# Recognition of an Acetobacter CI repressor by an antibody Fv

The target was a CI repressor from Acetobacter, possibly a single domain of the protein. Its site comprised a helical stretch rich in basic residues, glycine-containing loops, and a helical patch later in the chain.

Target sequence: MEPSELRKRVGGCKKLAEGIGLRSHSAVLKWKRIPDKHIVAIEQTFGIPREELRPDLYKRSDAPEGVAA

Starting antibody Fv: VH: EVQLVQSGAEVKKPGESLKISCKGSGYTFTNNILGWVRQMPGKGLEWMGYILIFPSITRYSEKFKVQVTISADKSISTAYLQWSSLKASDTAMYYCARVGVGGRVRFGLDVWGQGTLVTVSS VL: DIVMTQTPLSLSVTPGQPASISCRSSQSLVNDAGYLDLHWYLQKPGQSPQLLIYEASNRFSGVPDRFSGSGSGTDFTLKISRVEAEDVGVYYCMQDLDLPYTFGQGTKVEIK

Folding the sequences together gives this model.
Amino acid sequence: MEPSELRKRVGGCKKLAEGIGLRSHSAVLKWKRIPDKHIVAIEQTFGIPREELRPDLYKRSDAPEGVAA
Amino acid sequence: EVQLVQSGAEVKKPGESLKISCKGSGYTFTNNILGWVRQMPGKGLEWMGYILIFPSITRYSEKFKVQVTISADKSISTAYLQWSSLKASDTAMYYCARVGVGGRVRFGLDVWGQGTLVTVSS
Amino acid sequence: DIVMTQTPLSLSVTPGQPASISCRSSQSLVNDAGYLDLHWYLQKPGQSPQLLIYEASNRFSGVPDRFSGSGSGTDFTLKISRVEAEDVGVYYCMQDLDLPYTFGQGTKVEIK
């Protein structure tokens, strides 16, 4: 998922920054890729699966047995 | 049913400490931002701040930053608002409210607790 | 801080008649995703606030269709097409575009 698509989905860069505990939303606008360190917080707050956020780091169908559903 | 249930009314004297609670049920507590709103007697609503439950980060309105502490215990789905030394001017109704999230469009404050009346008088 | 200004502050309405409440913000409430970060709440006597309208124009679940919201940028309106006795209370607009979140002063609606 591109950072711009993520911002659109969560209601903007300020909402994204608030939802992951960043003080500055301007850092979000500089993302070329969704940072690894924020994936868990984004998934927890906004309910977007990590496989959708960073498919290069997480694979569905061949994924670990930790999540069956 | 999504609910926020707050602790009961408090009558206190100036200088005393107080911790009031807000327990969430019917949703995944850790996936949410929980805010606190003050309403002074006969007055409007004031945003105090919020806690992002994961990764446990608080943000305060500048007006309240040194007056209160916001915290949570995610093991019991409970958030707290705490004063170390109450003042008579802290007399108000205090609400907790959930920011609407969960993969949907944000709903502002979509679920509110019933309120906790705090009375501080000599 | 974003200042939210409501008018009128008090409104007395004959049952079955329309009511209109204005909310103006000190800056645009359009976020960078194109949404309006403006919400309306009703606080009925002796109750906690309840969400009526989110993102300027969307009715929250269970809100009657006599409630509608509109607006753009800095100017927003809540309308009640036919005021009923259960609609009495204080109406607040709120912005969550930027911290701290801020409310309007409230508009008290009562039946005359």
């Amino acid at each position: 998922m591109e950072p711009s698509e993520l911002r659109k989905r969560v209601g903007g860069c300020k909402k994204l920054a608030e939802g992951i505990g960043l003080r500055s939303h301007s850092a979000v606008l500089k993302w070329k890729r969704i940072p690894d360190k924020h994936i868990v917080a984004i998934e927890q707050t906004f309910g977007i699966p990590r496989e959708e956020l960073r498919p290069d780091l997480y694979k569905r169908s061949d994924a670990p047995e930790g999540v069956a559903a | 049913e999504v609910q926020l249930v707050q602790s009961g009314a408090e009558v206190k004297k100036p200088g005393e400490s107080l911790k009031i609670s807000c327990k969430g049920s019917g949703y995944t507590f850790t996936n949410n931002i929980l805010g606190w709103v003050r309403q002074m007697p006969g007055k409007g609503l004031e945003w105090m701040g919020y806690i992002l439950i994961f990764p446990s980060i608080t943000r305060y309105s500048e007006k309240f930053k040194v007056q209160v502490t916001i915290s949570a215990d995610k093991s019991i789905s409970t958030a707290y608002l705490q004063w170390s030394s109450l003042k008579a001017s802290d007399t108000a109704m205090y609400y907790c409210a959930r920011v609407g999230v969960g993969g949907r469009v944000r709903f502002g404050l979509d679920v509110w607790g019933q309120g906790t009346l705090v009375t501080v008088s000599s | 801080d974003i200042v939210m200004t409501q008018t009128p502050l008090s409104l007395s309405v004959t049952p079955g008649q329309p009511a209109s409440i204005s909310c103006r913000s000190s800056q645009s409430l359009v976020n960078d995703a194109g949404y309006l970060d403006l919400h309306w709440y009703l606080q009925k006597p002796g109750q906690s606030p309840q969400l009526l309208i989110y993102e300027a124009s969307n009715r929250f679940s269970g809100v009657p269709d006599r409630f509608s919201g509109s607006g753009s940028g800095t100017d927003f309106t809540l309308k009640i097409s036919r005021v009923e006795a259960e609609d009495v209370g204080v109406y607040y607009c709120m912005q969550d575009l930027d911290l701290p979140y801020t409310f309007g002063q409230g508009t008290k609606v009562e039946i005359k």

All structures and effects on binding described here were computed, not measured. Antibody residues carry the prefix H: (heavy chain) or L: (light chain) and are numbered sequentially along each chain; unprefixed residues belong to the target. Each design was compared with its parent, the best design up to that point.

Initially, the light-chain CDR loops faced the stretch from Arg7 to Glu18. The heavy chain covered Gly19 to Arg23 and the helix bearing Gln44, while CDR-H3 reached Val10 and Lys15.

## CDR-H3 and the flanking loops

The design H:Arg106Leu/L:Leu99His was inferior by the score. In the parent, H:Arg106 lay against Val10 and Lys15, and L:Leu99 of CDR-L3 against Glu18. The variant could not be placed reliably on the target, so its new contacts were unknown.

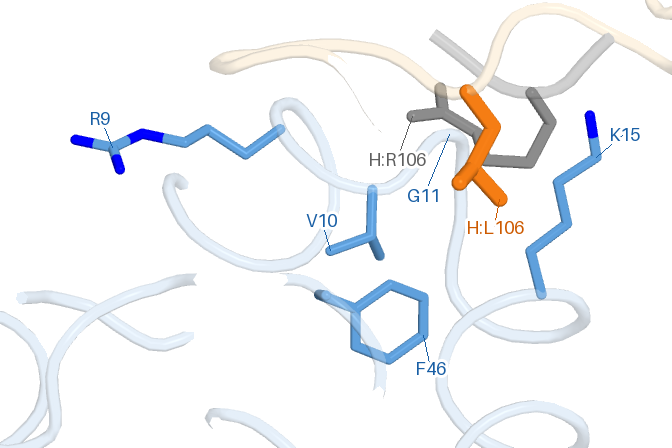
H:Arg106Leu near Val10 and Lys15, with the old side chain gray, the new one orange and target residues blue. Here and below, any dashes link polar atoms that lie close in one sampled model; the discussion ignores those that don't recur across predictions.

Predicted binding was weaker with H:Arg59Ser/H:Arg106Lys. H:Arg59 of CDR-H2 had hydrogen-bonded to the Gly21 backbone and rested against Arg23 despite their like charges. Serine would relieve that repulsion but was probably too short to keep the bond. No dependable pose emerged to test this idea, and the lysine could also have been responsible.

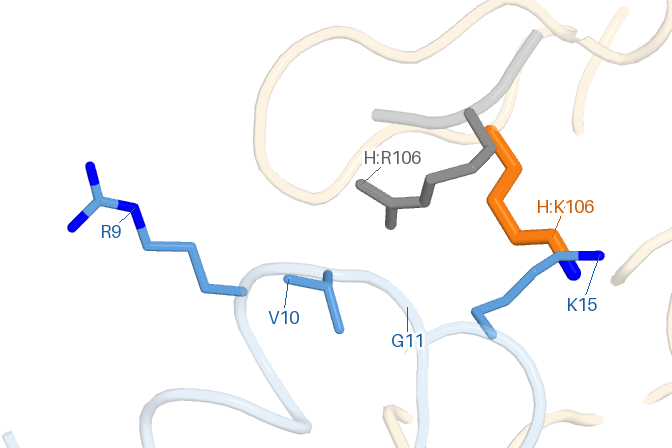
H:Arg106Lys beside Val10 and Lys15, overlaid on the parent's pose.

H:Val101Gln/L:Val30Leu/L:Ala33Glu/L:Phe60Ala was computed to be unfavorable. L:Ala33 of CDR-L1 had packed against Lys8 and H:Val101 of CDR-H3 had grazed Thr45, while the other two made no lasting contact. Glutamate might have seemed a natural partner for Lys8, but the pose was too uncertain to show any pairing.

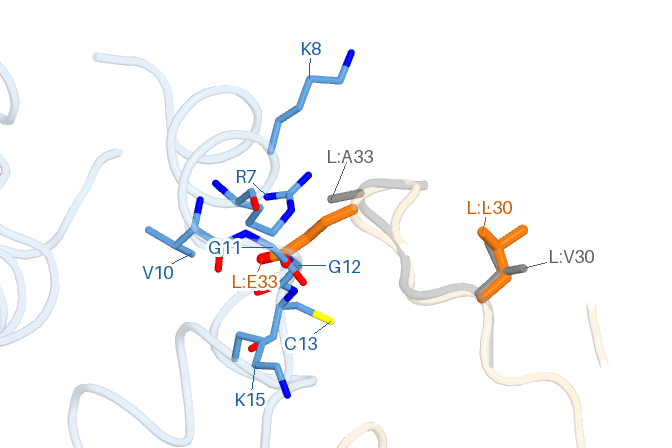
L:Ala33Glu and L:Val30Leu on the parent's pose, with Arg7, Lys8 and Gly11.

H:Asn31Leu/H:Ile57Trp/H:Val101Ile/L:Leu97Phe left the score essentially unchanged. H:Ile101 reached Phe46 and L:Phe97 settled against Lys14, where their predecessors had only brushed the target. H:Trp57 covered Gly21 as isoleucine had, and H:Leu31 remained marginal around Gln44. The added packing brought no net gain, and the parent was retained.

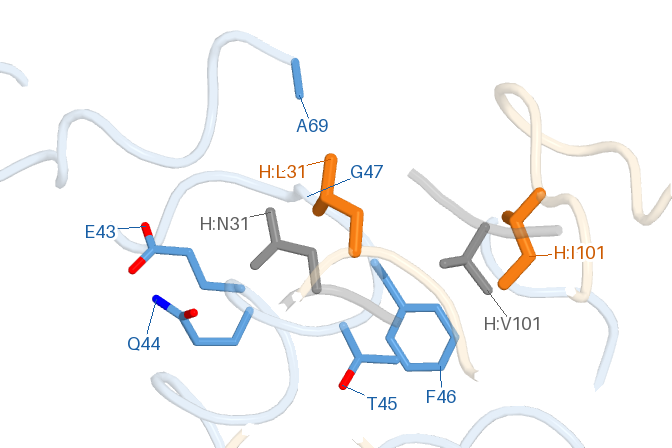
H:Asn31Leu and H:Val101Ile with Gln44, Thr45 and Phe46.

On its own, H:Arg106Lys weakened predicted binding. The charge was conserved, so arginine's longer reach or flat guanidinium group may have mattered for packing against Val10 and Lys15 in this parent. The lysine's own contacts could not be established.

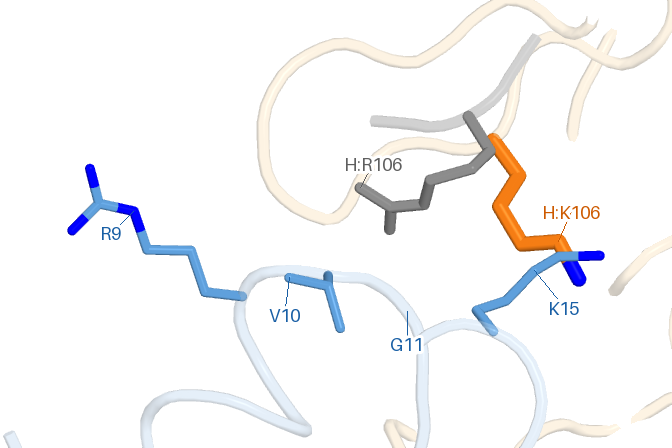
The single replacement H:Arg106Lys on the parent's pose, near Val10, Gly11 and Lys15.

## Around Gly11, Lys15 and Glu18

H:Tyr50His/H:Arg59Gly/L:Tyr35Pro/L:Leu97Asp scored as inferior. It removed the L:Tyr35 ring from Gly11 and the H:Arg59 bond to Gly21, and altered glancing contacts of H:Tyr50 with Glu18 and L:Leu97 with Lys14 and Lys15. Glycine leaves its backbone open to an aromatic ring, a fit that proline would hardly reproduce, but without a credible pose the cause remained open.

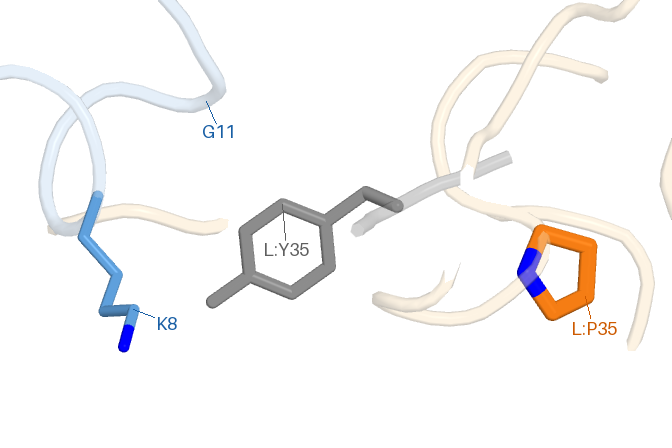
L:Tyr35Pro with Lys8 and Gly11, superimposed on the parent's pose.

The single CDR-L3 replacement L:Asp96Ser was computed to be unfavorable. Aspartate had held Lys15 through both a salt bridge and a hydrogen bond from its own backbone. Losing the charge plausibly accounted for the result in this parent, although the variant found no well-defined placement.

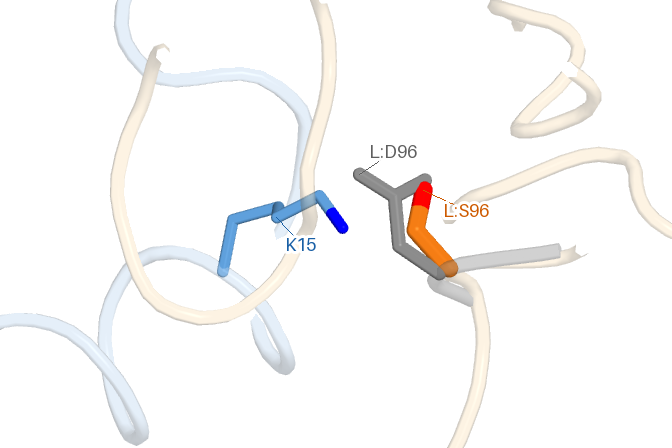
L:Asp96Ser and Lys15, shown in the parent's pose.

With H:Gly103Tyr/H:Arg106Gly/L:Ala33Gly/L:Leu97Tyr, predicted binding was weaker. The new glycines stripped away side chains that had met Val10, Lys15 and Lys8, while the tyrosines added bulk where contact had been faint or absent. Lost packing and looser loops were possible causes, but the new geometry was unresolved.

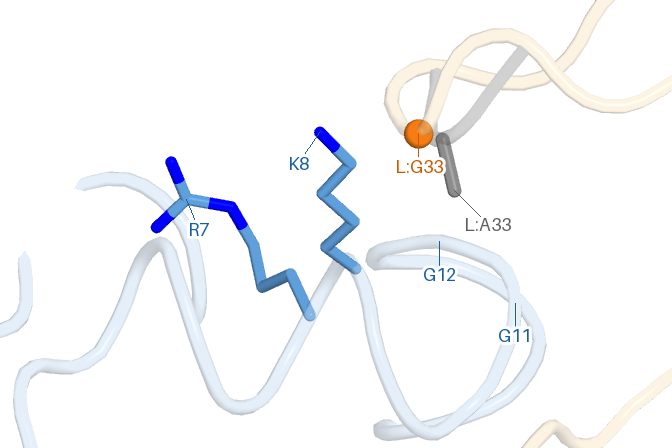
L:Ala33Gly near Arg7, Lys8, Gly11 and Gly12.

L:Asp98Glu/L:Tyr101Asp was inferior by the score. L:Asp98 had formed a salt bridge with Lys14, and L:Tyr101 had lain against Glu18 and hydrogen-bonded to it. Glutamate preserved the charge at the first position, whereas aspartate at the second put an acid where an acid's partner had been. That mismatch was a likely liability, though no trustworthy pose confirmed it.

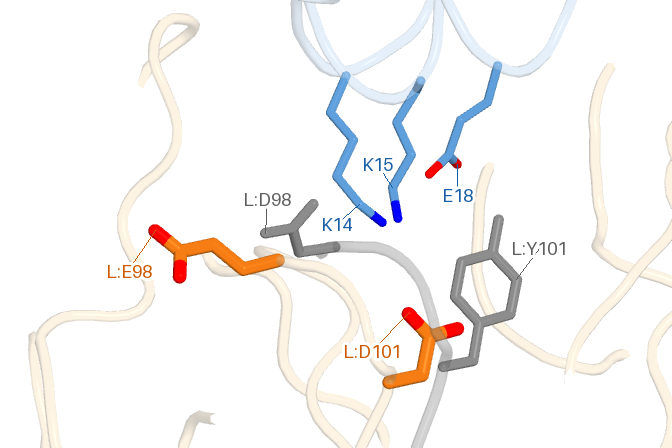
L:Tyr101Asp and L:Asp98Glu with Lys14, Lys15 and Glu18.

H:Thr28Ser/H:Pro55Leu/H:Arg106Lys/L:Asp96Ser was superior by the score and became the parent. H:Leu55 of CDR-H2 made a hydrophobic contact with Ile20, where proline had made no steady one. H:Lys106 lay against Gly11, L:Ser96 kept the backbone bond to Lys15 without the salt bridge, and H:Ser28 stayed out of contact. Elsewhere, H:Tyr50 gained a hydrogen bond to Glu18, H:Phe107 met Lys15, and H:Asn31 replaced H:Thr30 in bonding to Gln44.

Two of these replacements had been unfavorable alone. The leucine may have supported an arrangement that accommodated them, although this design did not isolate its effect.

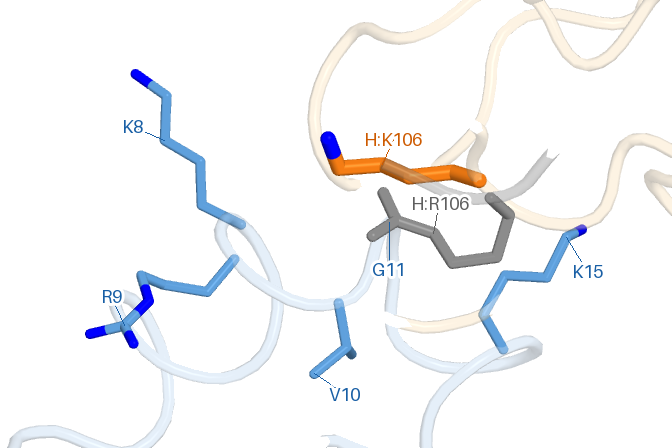
H:Arg106Lys with Val10, Gly11 and Lys15.

Predicted binding was far weaker for H:Asn31Glu/H:Val101Ile/L:Asp32Tyr/L:Tyr101Asn. L:Asp32 had paired with Arg7, nestled against Gly12 and Cys13, and hydrogen-bonded to the Cys13 backbone, a role poorly suited to a bulky neutral ring. The partners of Gln44, Thr45, Phe46 and Glu18 changed at the same time. No reliable complex was obtained, and the loss could not be apportioned.

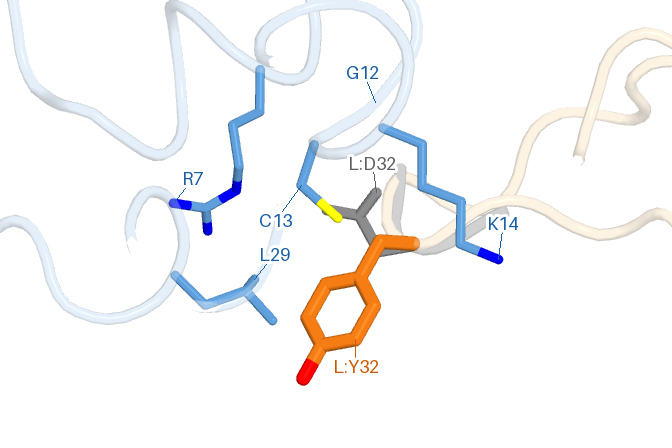
L:Asp32Tyr on the parent's pose, beside Arg7, Gly12 and Cys13.

## The Gln44 helix and the edges of the site

H:Val101Thr was computed to be favorable and was carried forward. Threonine, nearly the same shape as valine, preserved the packing against Thr45 and Phe46 and added a hydrogen bond to the Thr45 backbone. That bond was the likeliest source of the gain, which came even though L:Asp98 no longer packed against Lys14.

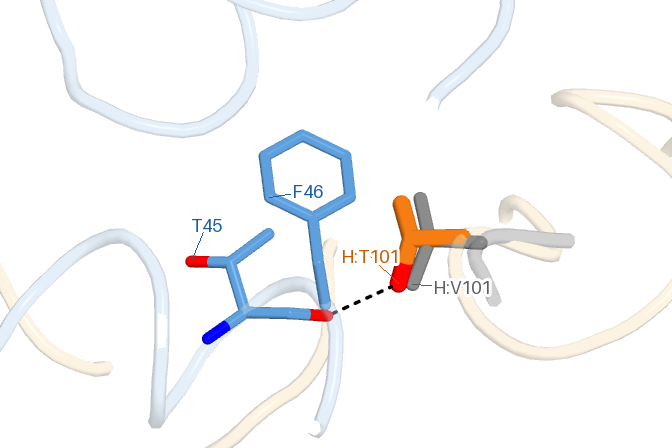
H:Val101Thr beside Thr45 and Phe46.

H:Asn31Pro/L:Ser96Asp was markedly inferior by the score. Proline removed the CDR-H1 amide that had bonded to Gln44 and may have distorted the loop. Restoring the aspartate that once paired with Lys15 did not prevent the loss. With the pose undetermined, neither replacement could be singled out.

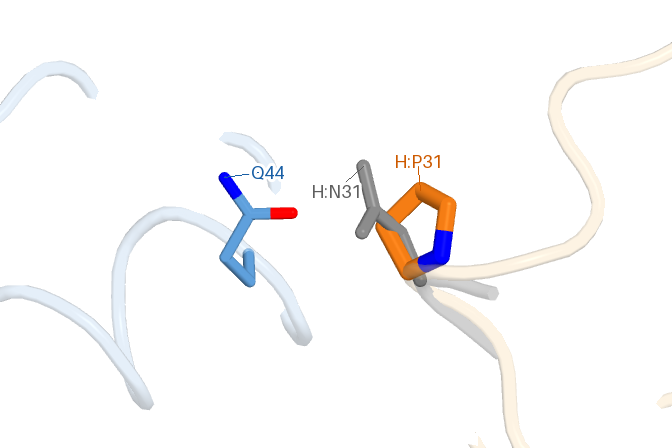
H:Asn31Pro next to Gln44.

The reversion H:Leu55Pro made predicted binding much weaker. Leucine's packing against Ile20 gave way to faint contacts with Ile20, Gly21 and Ala41, and the antibody adopted a different pose. This isolated the importance of H:Leu55 in this parent and suggested that leucine, or freedom from proline's backbone constraint, helped set the binding orientation.

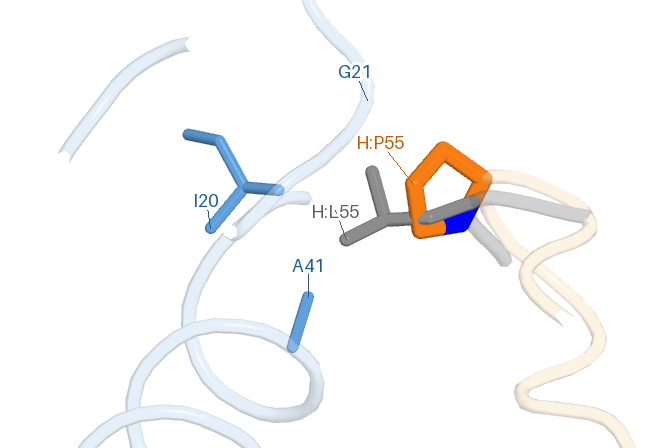
H:Leu55Pro with Ile20, Gly21 and Ala41, the parent overlaid on the variant's pose.

L:Ala33Glu alone was computed to be strongly unfavorable. Alanine had only skimmed Arg7, Lys8, Gly11 and Gly12, and the variant yielded no convincing pose. The contacts did not explain so large an effect. Possibly there was little room beside the glycine loop, or the added charge disturbed the neighboring L:Asp32.

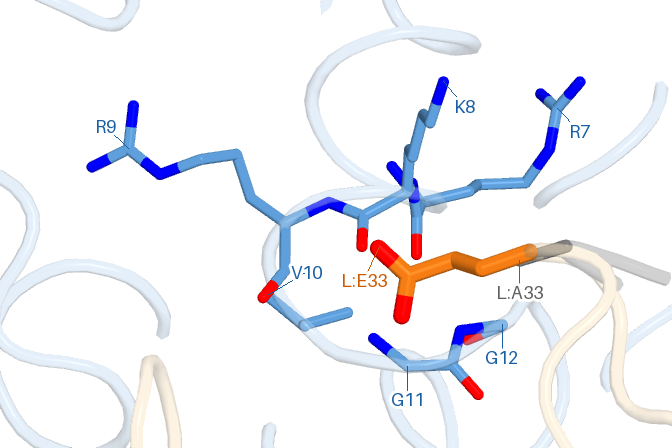
L:Ala33Glu laid onto the parent's pose, near Arg7, Lys8, Gly11 and Gly12.

H:Phe54Ile/L:Leu97Phe strengthened predicted binding, and both replacements were kept. In CDR-H2, H:Ile54 retained the contact with Gln44 but gave up Val40. L:Phe97, like leucine, merely brushed Lys14 and Lys15, and H:Asn31 lost its hydrogen bond to Gln44. These contacts offered no clear reason for the gain.

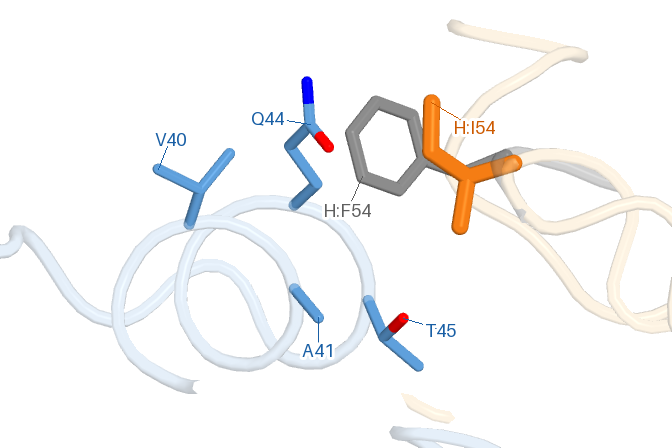
H:Phe54Ile with Val40, Ala41, Gln44 and Thr45.

## The interface as a whole

The best design carried H:Thr28Ser/H:Phe54Ile/H:Pro55Leu/H:Val101Thr/H:Arg106Lys/L:Asp96Ser/L:Leu97Phe. It was far superior to the starting antibody by the score, and its interface was modelled with moderate confidence.

Final sequence: VH: EVQLVQSGAEVKKPGESLKISCKGSGYSFTNNILGWVRQMPGKGLEWMGYILIILSITRYSEKFKVQVTISADKSISTAYLQWSSLKASDTAMYYCARVGTGGRVKFGLDVWGQGTLVTVSS VL: DIVMTQTPLSLSVTPGQPASISCRSSQSLVNDAGYLDLHWYLQKPGQSPQLLIYEASNRFSGVPDRFSGSGSGTDFTLKISRVEAEDVGVYYCMQSFDLPYTFGQGTKVEIK

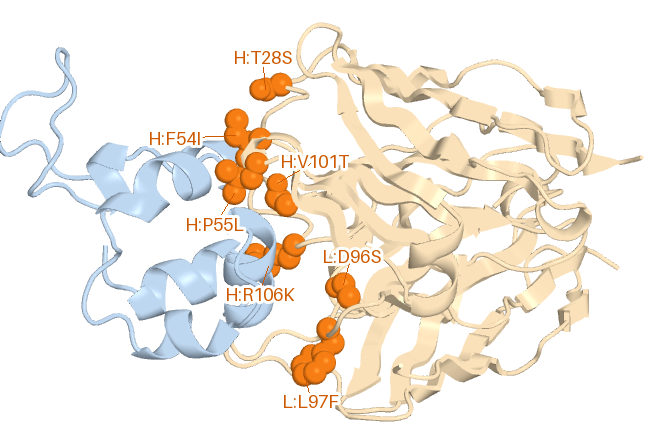
The final complex, with the target pale blue, the antibody pale orange and side chains that differ from the start as orange spheres.

The predictions favored precisely placed acids against the basic stretch: L:Asp32 at Arg7, L:Asp98 at Lys14 and L:Asp37 at Lys15. Glu18 took hydrogen bonds from H:Tyr50 and L:Tyr101, with H:Phe107 and L:Leu99 packed alongside. L:Asn31, L:Tyr35 and H:Lys106 enclosed Gly11, while aliphatic H:Leu52 and H:Ile57 and the backbone-bonding H:Arg59 covered Gly19 to Gly21. Most of these roles rested on modelled contacts rather than single replacements.

The clearest individual preferences were for leucine over proline at H:55, although the leucine was not among the final model's firm contacts, and for threonine at H:101, which combined compact packing with a backbone hydrogen bond. The predictions disfavored glutamate at L:33, despite the basic residues nearby, as well as combinations that removed L:Asp32, L:Tyr35, L:Tyr101 or H:Arg59. Lysine at H:106 and serine at L:96 were each unfavorable alone in the starting antibody yet belonged to the best design, so such replacements were best judged together with the rest of the interface.